# Mutating a minibinder against a small secreted protein from Colletotrichum

The target was a small secreted protein from the Colletotrichum orchidearum species complex.

Target sequence: MHFTTLLPFLLTTASALKVAYYYDGGCKDHAVTPPNAPTKGTCYNYQWTNSNSAKITQCNPKAKRCGCAFYPEANCKGSAWLAHTDPGAANCASNWGHGFQSFACTEVY

Starting binder: MNIELAGKKFESAEDFYNFIKENFPQQKEAAKNFEKQAKEQGLSAEEGAELFYSLLTGQDPFKEEEEKLKKAA

Co-folded model of the target and the binder:
């Protein structure tokens, strides 16, 4: 049998960027870690309606900062809540009661 | 800050955000909220604008809106 097509040549590069969703509004009570966080502004639809905050948990250390916009709507539409990783900055996007259905992230160098 | 969009260059974060709010209707609410969030979280206005622009350039609705503006010019 020569279906090599579904063997996982997942070219999942180990992304340097990771995010997490939290149940509370202050990024304390972990709910879920999305399995991927694409960069370059690519929208990723990852719905988790029980979250009230999200943050960046890993950023490429060579980047000046990583930033993510988290959206209550799918397809990165509508209002957006920001998390970013500047040293000493708050890194928690909090929307209080809306949940998130999508996000987009970027690395700034 | 050097943001270029639809053939126009922006050297001011205020001008960039205003341009988005006025000319990209699908991005208006995101721009308002992002500008506010970036300030609350300690980014300079220019750093926030650069970050927002970097996010937008990967999104299909933004690309479609930009192409429409280029054709209208």
């Amino acid at each position: 049998m020569h279906f090599t097509t579904l063997l996982p040549f997942l070219l999942t590069t180990a992304s340097a960027l990771k995010v997490a969703y939290y149940y509370d509004g202050g990024c304390k009570d972990h709910a879920v870690t999305p399995p991927n966080a694409p960069t370059k502004g690519t929208c990723y639809n990852y719905q988790w309606t029980n979250s009230n905050s999200a943050k960046i948990t890993q950023c490429n250390p060579k980047a000046k900062r990583c930033g993510c916009a988290f959206y209550p709507e799918a397809n990165c539409k509508g209002s957006a809540w920001l998390a970013h990783t500047d040293p000493g900055a708050a890194n928690c996007a909090s929307n209080w009661g809306h949940g998130f259905q999508s996000f987009a992230c970027t690395e700034v160098y | 800050m050097n943001i270029e969009l639809a053939g126009k260059k922006f050297e001011s974060a205020e001008d960039f955000y205003n341009f988005i709010k006025e000319n990209f209707p699908q991005q208006k609410e995101a721009a308002k909220n992002f500008e506010k969030q970036a300030k609350e979280q300690g980014l300079s206005a220019e750093e926030g604008a650069e970050l927002f622009y970097s996010l937008l350039t990967g999104q299909d609705p933004f690309k479609e809106e930009e192409e429409k503006l280029k054709k209208a010019a």

None of these binders was made or tested, so every structure and binding effect described here is a prediction.

## Trial 1: L55F and Q59L

Versus the starting design, which served as the current lead, the L55F/Q59L variant was probably a much weaker binder. Binder L55, on helix 3, had rested against target A104, C105 and T106, while loop residue Q59 only grazed the target. The variant could not be placed reliably. A rigid aromatic ring may have been too bulky for that strand surface, though Q59L could also have contributed.

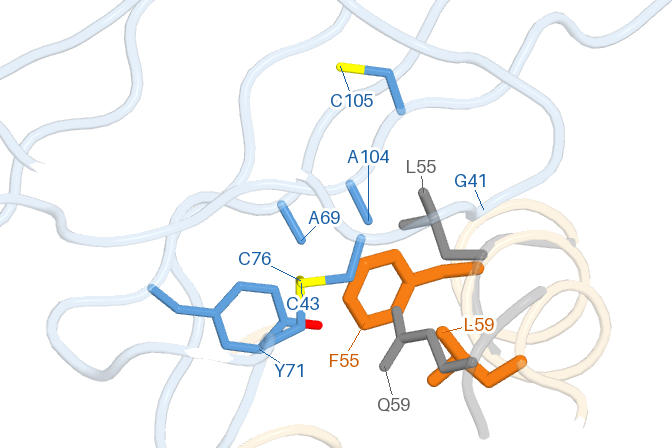
L55F and Q59L near target A69, Y71, A104 and C105, with old side chains gray, new ones orange and target residues blue. In every panel, a dashed line is a polar contact in that particular model; the text follows the consensus of the predictions, so the two can differ.

## Trial 2: L51G and Q59Y

The L51G/Q59Y variant was predicted to lose much of the current lead's affinity. Binder L51, also on helix 3, had covered target G67 and T106, and no dependable binding mode remained after the mutations. Glycine removes that nonpolar cover and tends to loosen helices, a plausible cause that could not be separated from the tyrosine at 59.

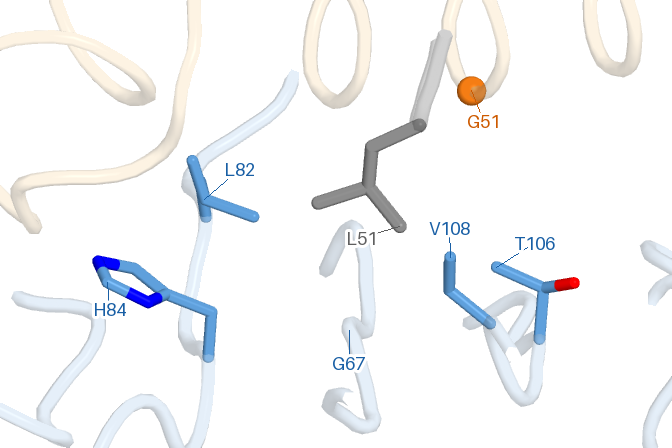
L51G with target G67, L82 and T106.

## Trial 3: E50Q, L51F and S54A

For E50Q/L51F/S54A against the current lead, the predicted advantage lay heavily with the lead. Binder E50 had no consistent target contact, but S54 had hydrogen-bonded to target T106, which L51 also touched. The modelled complex became uncertain. Phenylalanine may have fitted poorly over target G67, although the three mutations were not separable.

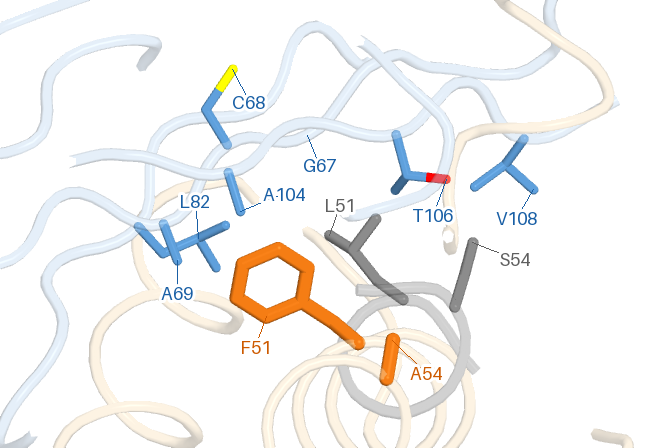
L51F and S54A with target G67, A69 and T106.

## Trial 4: E29K and G58A

E29K/G58A came out far weaker than the current lead in predicted binding. Binder E29, on helix 2, had only brushed target G78 and S79, and G58, on helix 3, had done the same with target K40, G41 and T42. Such slight contacts did not explain why the variant found no clear placement. Position 58 may have needed glycine's small size or backbone freedom, or the charge reversal at 29 may have mattered.

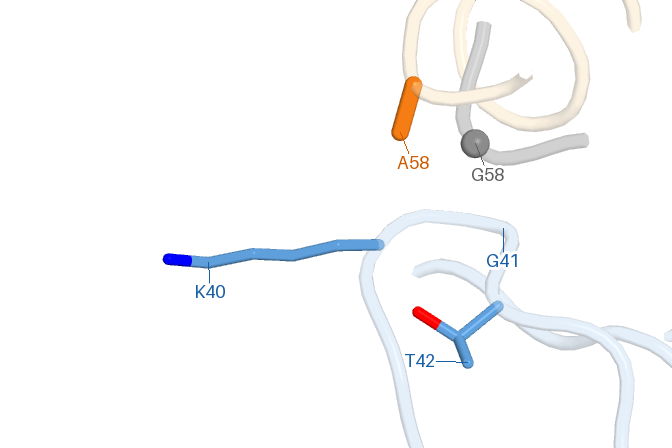
G58A beside target K40, G41 and T42.

## Trial 5: Q41N and G58S

Relative to the current lead, Q41N/G58S was expected to make a poorer binder. Binder Q41, on helix 2, had hydrogen-bonded to the backbone of target L82, with a further backbone hydrogen bond and packing at target H84. The variant's position was unresolved. Asparagine keeps the amide but is one carbon shorter, so it may have fallen short of the strand; the glycine at 58 was also gone.

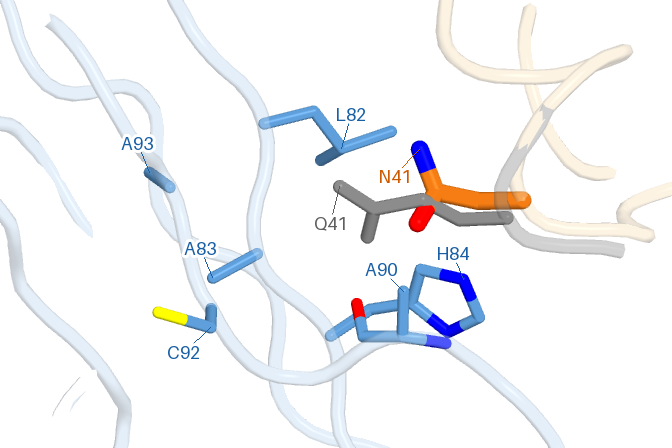
Q41N with target L82, A83 and H84.

## Trial 6: L51R and G58S

With L51R/G58S, binding was expected to decrease relative to the current lead. Arginine put a long, charged side chain where binder L51 had lain against target G67 and T106, and no trustworthy complex emerged. Alongside the glycine and phenylalanine results, this suggested that the site suited a medium aliphatic residue, though each of those variants carried other mutations.

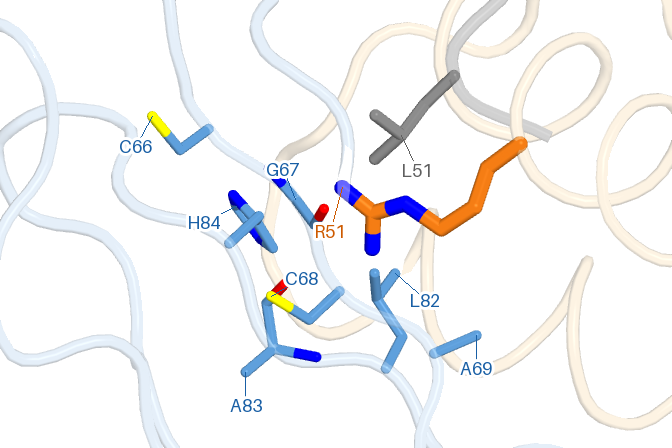
L51R with target G67, L82 and H84.

## Trial 7: N33W and G58W

Versus the current lead, the N33W/G58W variant was probably a far weaker binder. Binder N33, on helix 2, had touched target A80 and hydrogen-bonded to its backbone. Tryptophan could hardly reproduce the geometry of that small amide, and at 58 it placed the largest side chain beside the target's K40–T42 loop. Either could explain the lack of a settled binding mode.

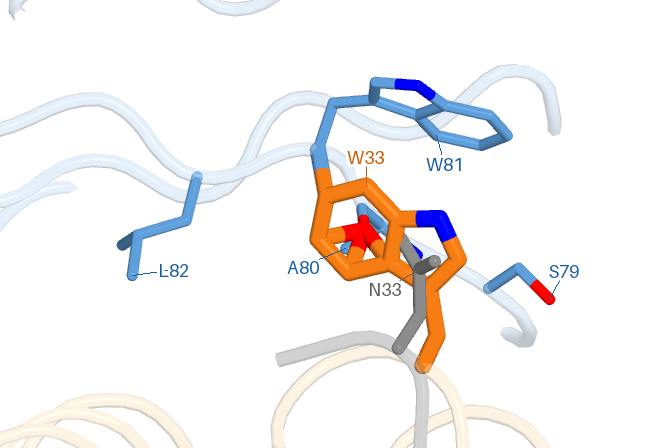
N33W with target S79, A80 and W81.

## Trial 8: N33M and Q37F

The N33M/Q37F variant was predicted to lose a great deal of affinity relative to the current lead. Binder Q37, a turn along helix 2 from N33, had lain against target W81 and L82. Those neighbors are hydrophobic, yet the more hydrophobic variant could not be docked with any certainty. A likely factor was the exposed backbone of target A80, to which methionine cannot donate a hydrogen bond.

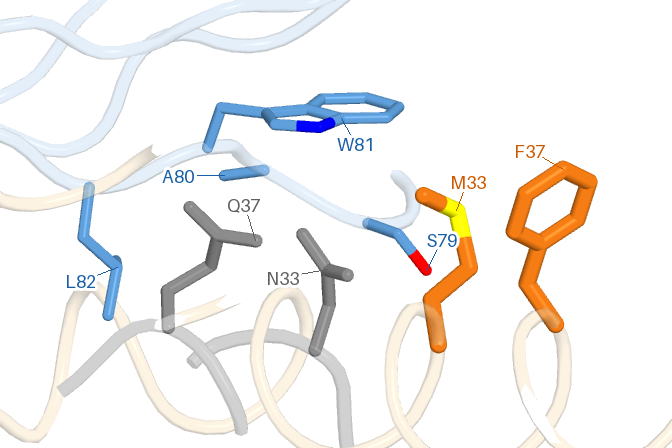
N33M and Q37F with target A80, W81 and L82.

## Trial 9: N33E and G58S

Between N33E/G58S and the current lead, predicted binding strongly favored the lead. The variant had no well-defined placement. Glutamate is polar, but it is longer than asparagine and normally only accepts hydrogen bonds, so it may have failed to replace binder N33 at the backbone of target A80. G58S again confounded the reading.

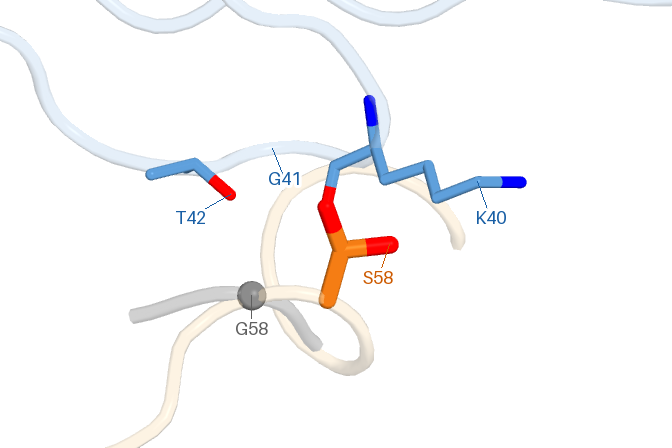
G58S beside target K40, G41 and T42.

## Trial 10: Q37L and L55M

Against the current lead, Q37L/L55M was computed to be much weaker. Binder Q37 had met target W81 and L82, and L55 the target's A104–T106 stretch; the variant's contacts could not be assigned. Leucine removed the polar tip at 37, while methionine put a longer, more flexible chain at 55. Hydrophobicity alone was apparently not enough at one or both sites.

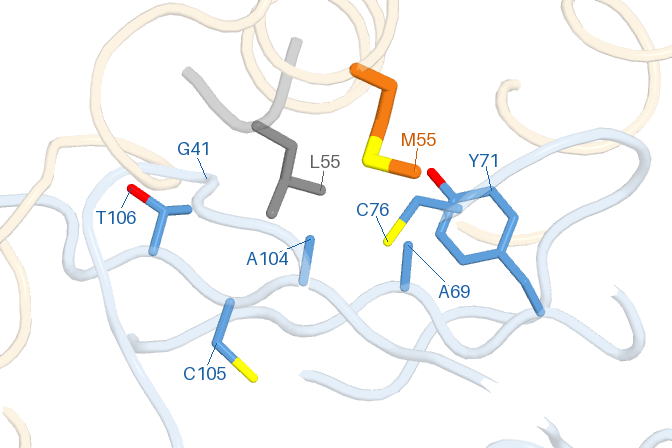
L55M with target A69, A104, C105 and T106.

## Trial 11: Q37H and S54A

Relative to the current lead, Q37H/S54A made a roughly equivalent binder in the prediction. Binder H37 kept the contact with target W81 but not L82. Binder A54 still touched target T106 without the serine's hydrogen bond, and L51 lost its contact with that threonine. The hydrogen bond therefore seemed dispensable, and histidine may have been tolerated because it stayed polar. Neither mutation was carried forward.

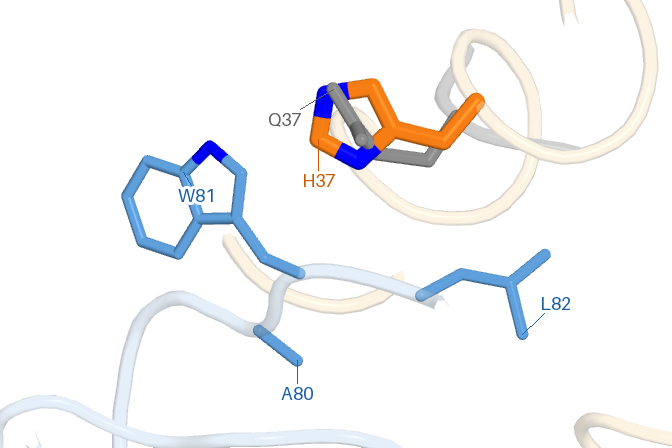
Q37H with target A80, W81 and L82.

## Trial 12: N33E and S54I

With N33E/S54I, binding was expected to fall sharply from that of the current lead. No credible complex was obtained. Glutamate again displaced the binder amide that had bonded to target A80. Isoleucine may also have crowded target T106, where the smaller serine and alanine had fitted, but N33E had already appeared in a much weaker variant and could have sufficed.

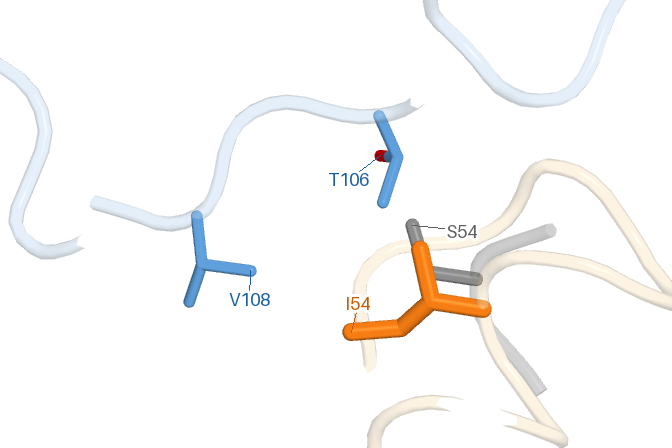
S54I with target T106 and V108.

## Trial 13: F34K and Q41M

Versus the current lead, the F34K/Q41M variant was probably much the weaker binder. Binder F34, on helix 2, had leaned on target L82, and lysine brought a charge to that nonpolar contact. Methionine has about the reach of binder Q41 but lacks the amide that bonded to the target L82 backbone. Either change could have left the variant without a reliable placement.

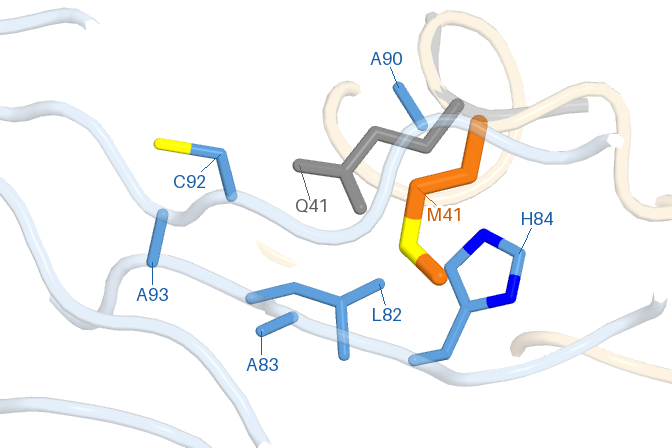
Q41M with target L82, A83 and H84.

## Trial 14: Y17W and L55I

The Y17W/L55I variant was predicted to gain affinity, and it became the current lead. Binder I55 kept target A104 and T106, gave up C105, and reached C68 and A69 on another strand. Binder F62 also picked up target Y109. Isoleucine branches close to the backbone and may have fitted across these strands better than leucine, phenylalanine or methionine. Position 17, on helix 1, had no lasting target contact before or after, but an indirect contribution from tryptophan remained possible.

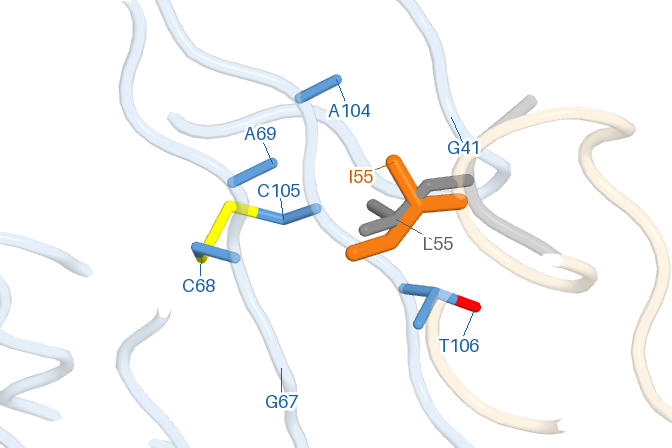
L55I with target C68, A69, A104 and T106.

## Trial 15: F34V and T57S

For F34V/T57S against the current lead, the predicted advantage went to the variant, which took over as lead. Binder F34 had touched target A69 and L82, whereas V34 touched A80 and L82. Position 57, on helix 3, made no regular contact with either side chain.

Elsewhere, binder Q26 formed a backbone-to-backbone hydrogen bond with target G78, and Q27 bonded to target Y71 and the C76 backbone. Binder Q37 no longer rested on target L82, nor F62 on target Y109. The smaller, still nonpolar valine may have let helix 2 settle differently, though its effect was not isolated from T57S.

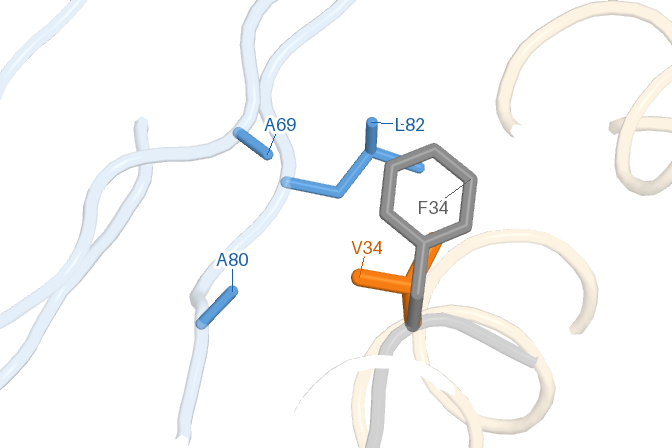
F34V with target A69, A80 and L82.

## Trial 16: Q26A, S54A and I55Y

Q26A/S54A/I55Y was far weaker than the current lead in modelled binding, and its placement was uncertain. Binder Q26 had bonded to target G78 through its backbone, which alanine retains, and S54A had been tolerated in trial 11. That left tyrosine the likeliest cause. Like phenylalanine earlier, it may have been too large for the space that binder I55 filled against target C68, A69, A104 and T106.

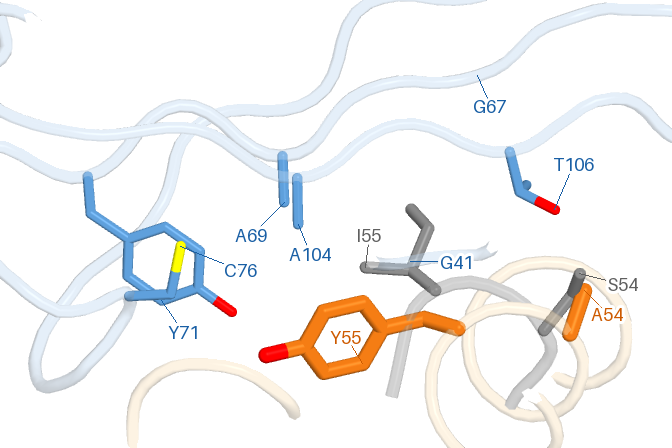
I55Y and S54A with target A69, A104 and T106.

## Trial 17: Q26H and N33L

Relative to the current lead, Q26H/N33L was predicted to make a much poorer binder. The variant had no convincing binding mode. Histidine could in principle have kept the backbone bond from binder position 26 to target G78. Leucine, although close to asparagine in size, could not supply the side-chain bond to the target A80 backbone, which again pointed to the amide at 33.

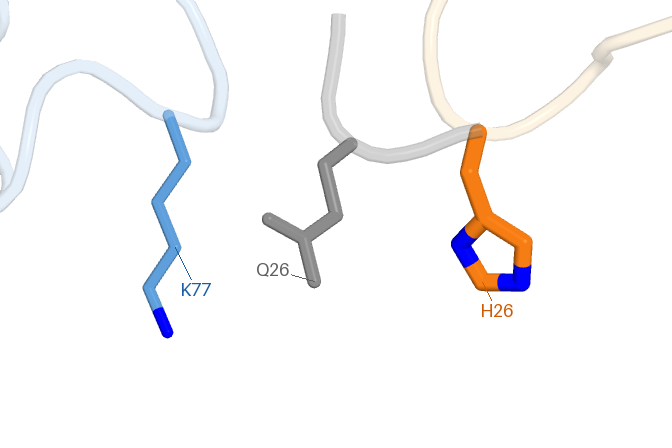
Q26H near target K77.

## Trial 18: K32E, S54A and P61A

With K32E/S54A/P61A, binding was expected to increase, and the variant became the current lead. Binder A54 stayed against target T106 without a hydrogen bond. Positions 32, on helix 2, and 61, on helix 4, had no persistent target contact before or after. Binder E29 now lay against target G78, though near the like-charged target E73, and the hydrogen bonds from binder Q26 and Q27 disappeared.

These contacts did not explain the gain. The alanines may have stabilized their helices, but no single mutation could be credited.

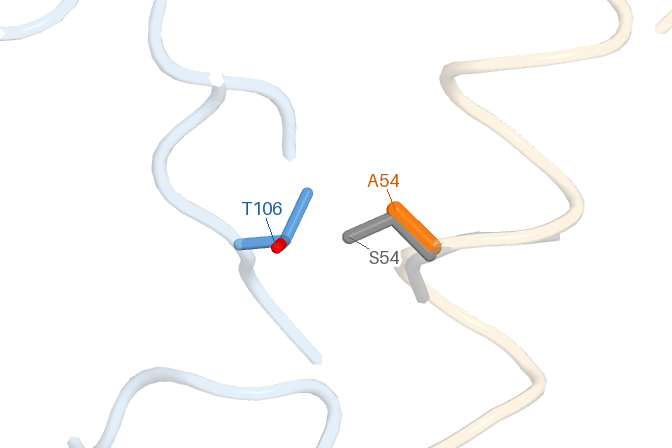
S54A with target T106.

## The final design

The trial 18 variant was the best overall, with a confidently modelled interface and predicted binding far better than the start. It carried Y17W and L55I, then F34V and T57S, then K32E, S54A and P61A.

Final binder: MNIELAGKKFESAEDFWNFIKENFPQQKEAAENVEKQAKEQGLSAEEGAELFYAILSGQDAFKEEEEKLKKAA

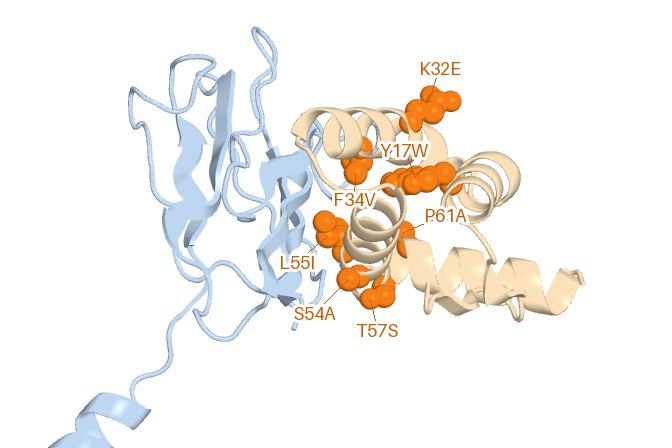
The final complex, with the target pale blue, the binder pale orange and side chains that differ from the start as orange spheres.

## What the target wants

The predictions favored polar anchors on binder helix 2, facing the target's G78–H84 stretch. Binder A30 bonded backbone to backbone with target G78, N33 to the A80 backbone, and Q37 and Q41 to the L82 backbone, with Q41 also bonding to H84. Every variant that replaced N33 or Q41 was predicted to be weaker. Position 37, against target W81, appeared to accept glutamine or histidine.

Beside these anchors, the predictions favored compact nonpolar side chains: binder V34 against target A80 and L82, L51 over G67 and L82, A54 against T106, and I55 across C68, A69, A104 and T106. At the edge, binder L43 covered target R65 and H84, and E47 formed a salt bridge with R65. Neither was varied, and the like-charge pairings of binder E47 with target D86 and binder E29 with target E73 remained.

The predictions argued against aromatic rings at binder positions 51 and 55, methionine at 55, glycine at 51, positive charge at 34 or 51, phenylalanine or leucine at 37, bulk at 54, and replacing G58. Every trial combined mutations, so these preferences were inferences rather than isolated effects.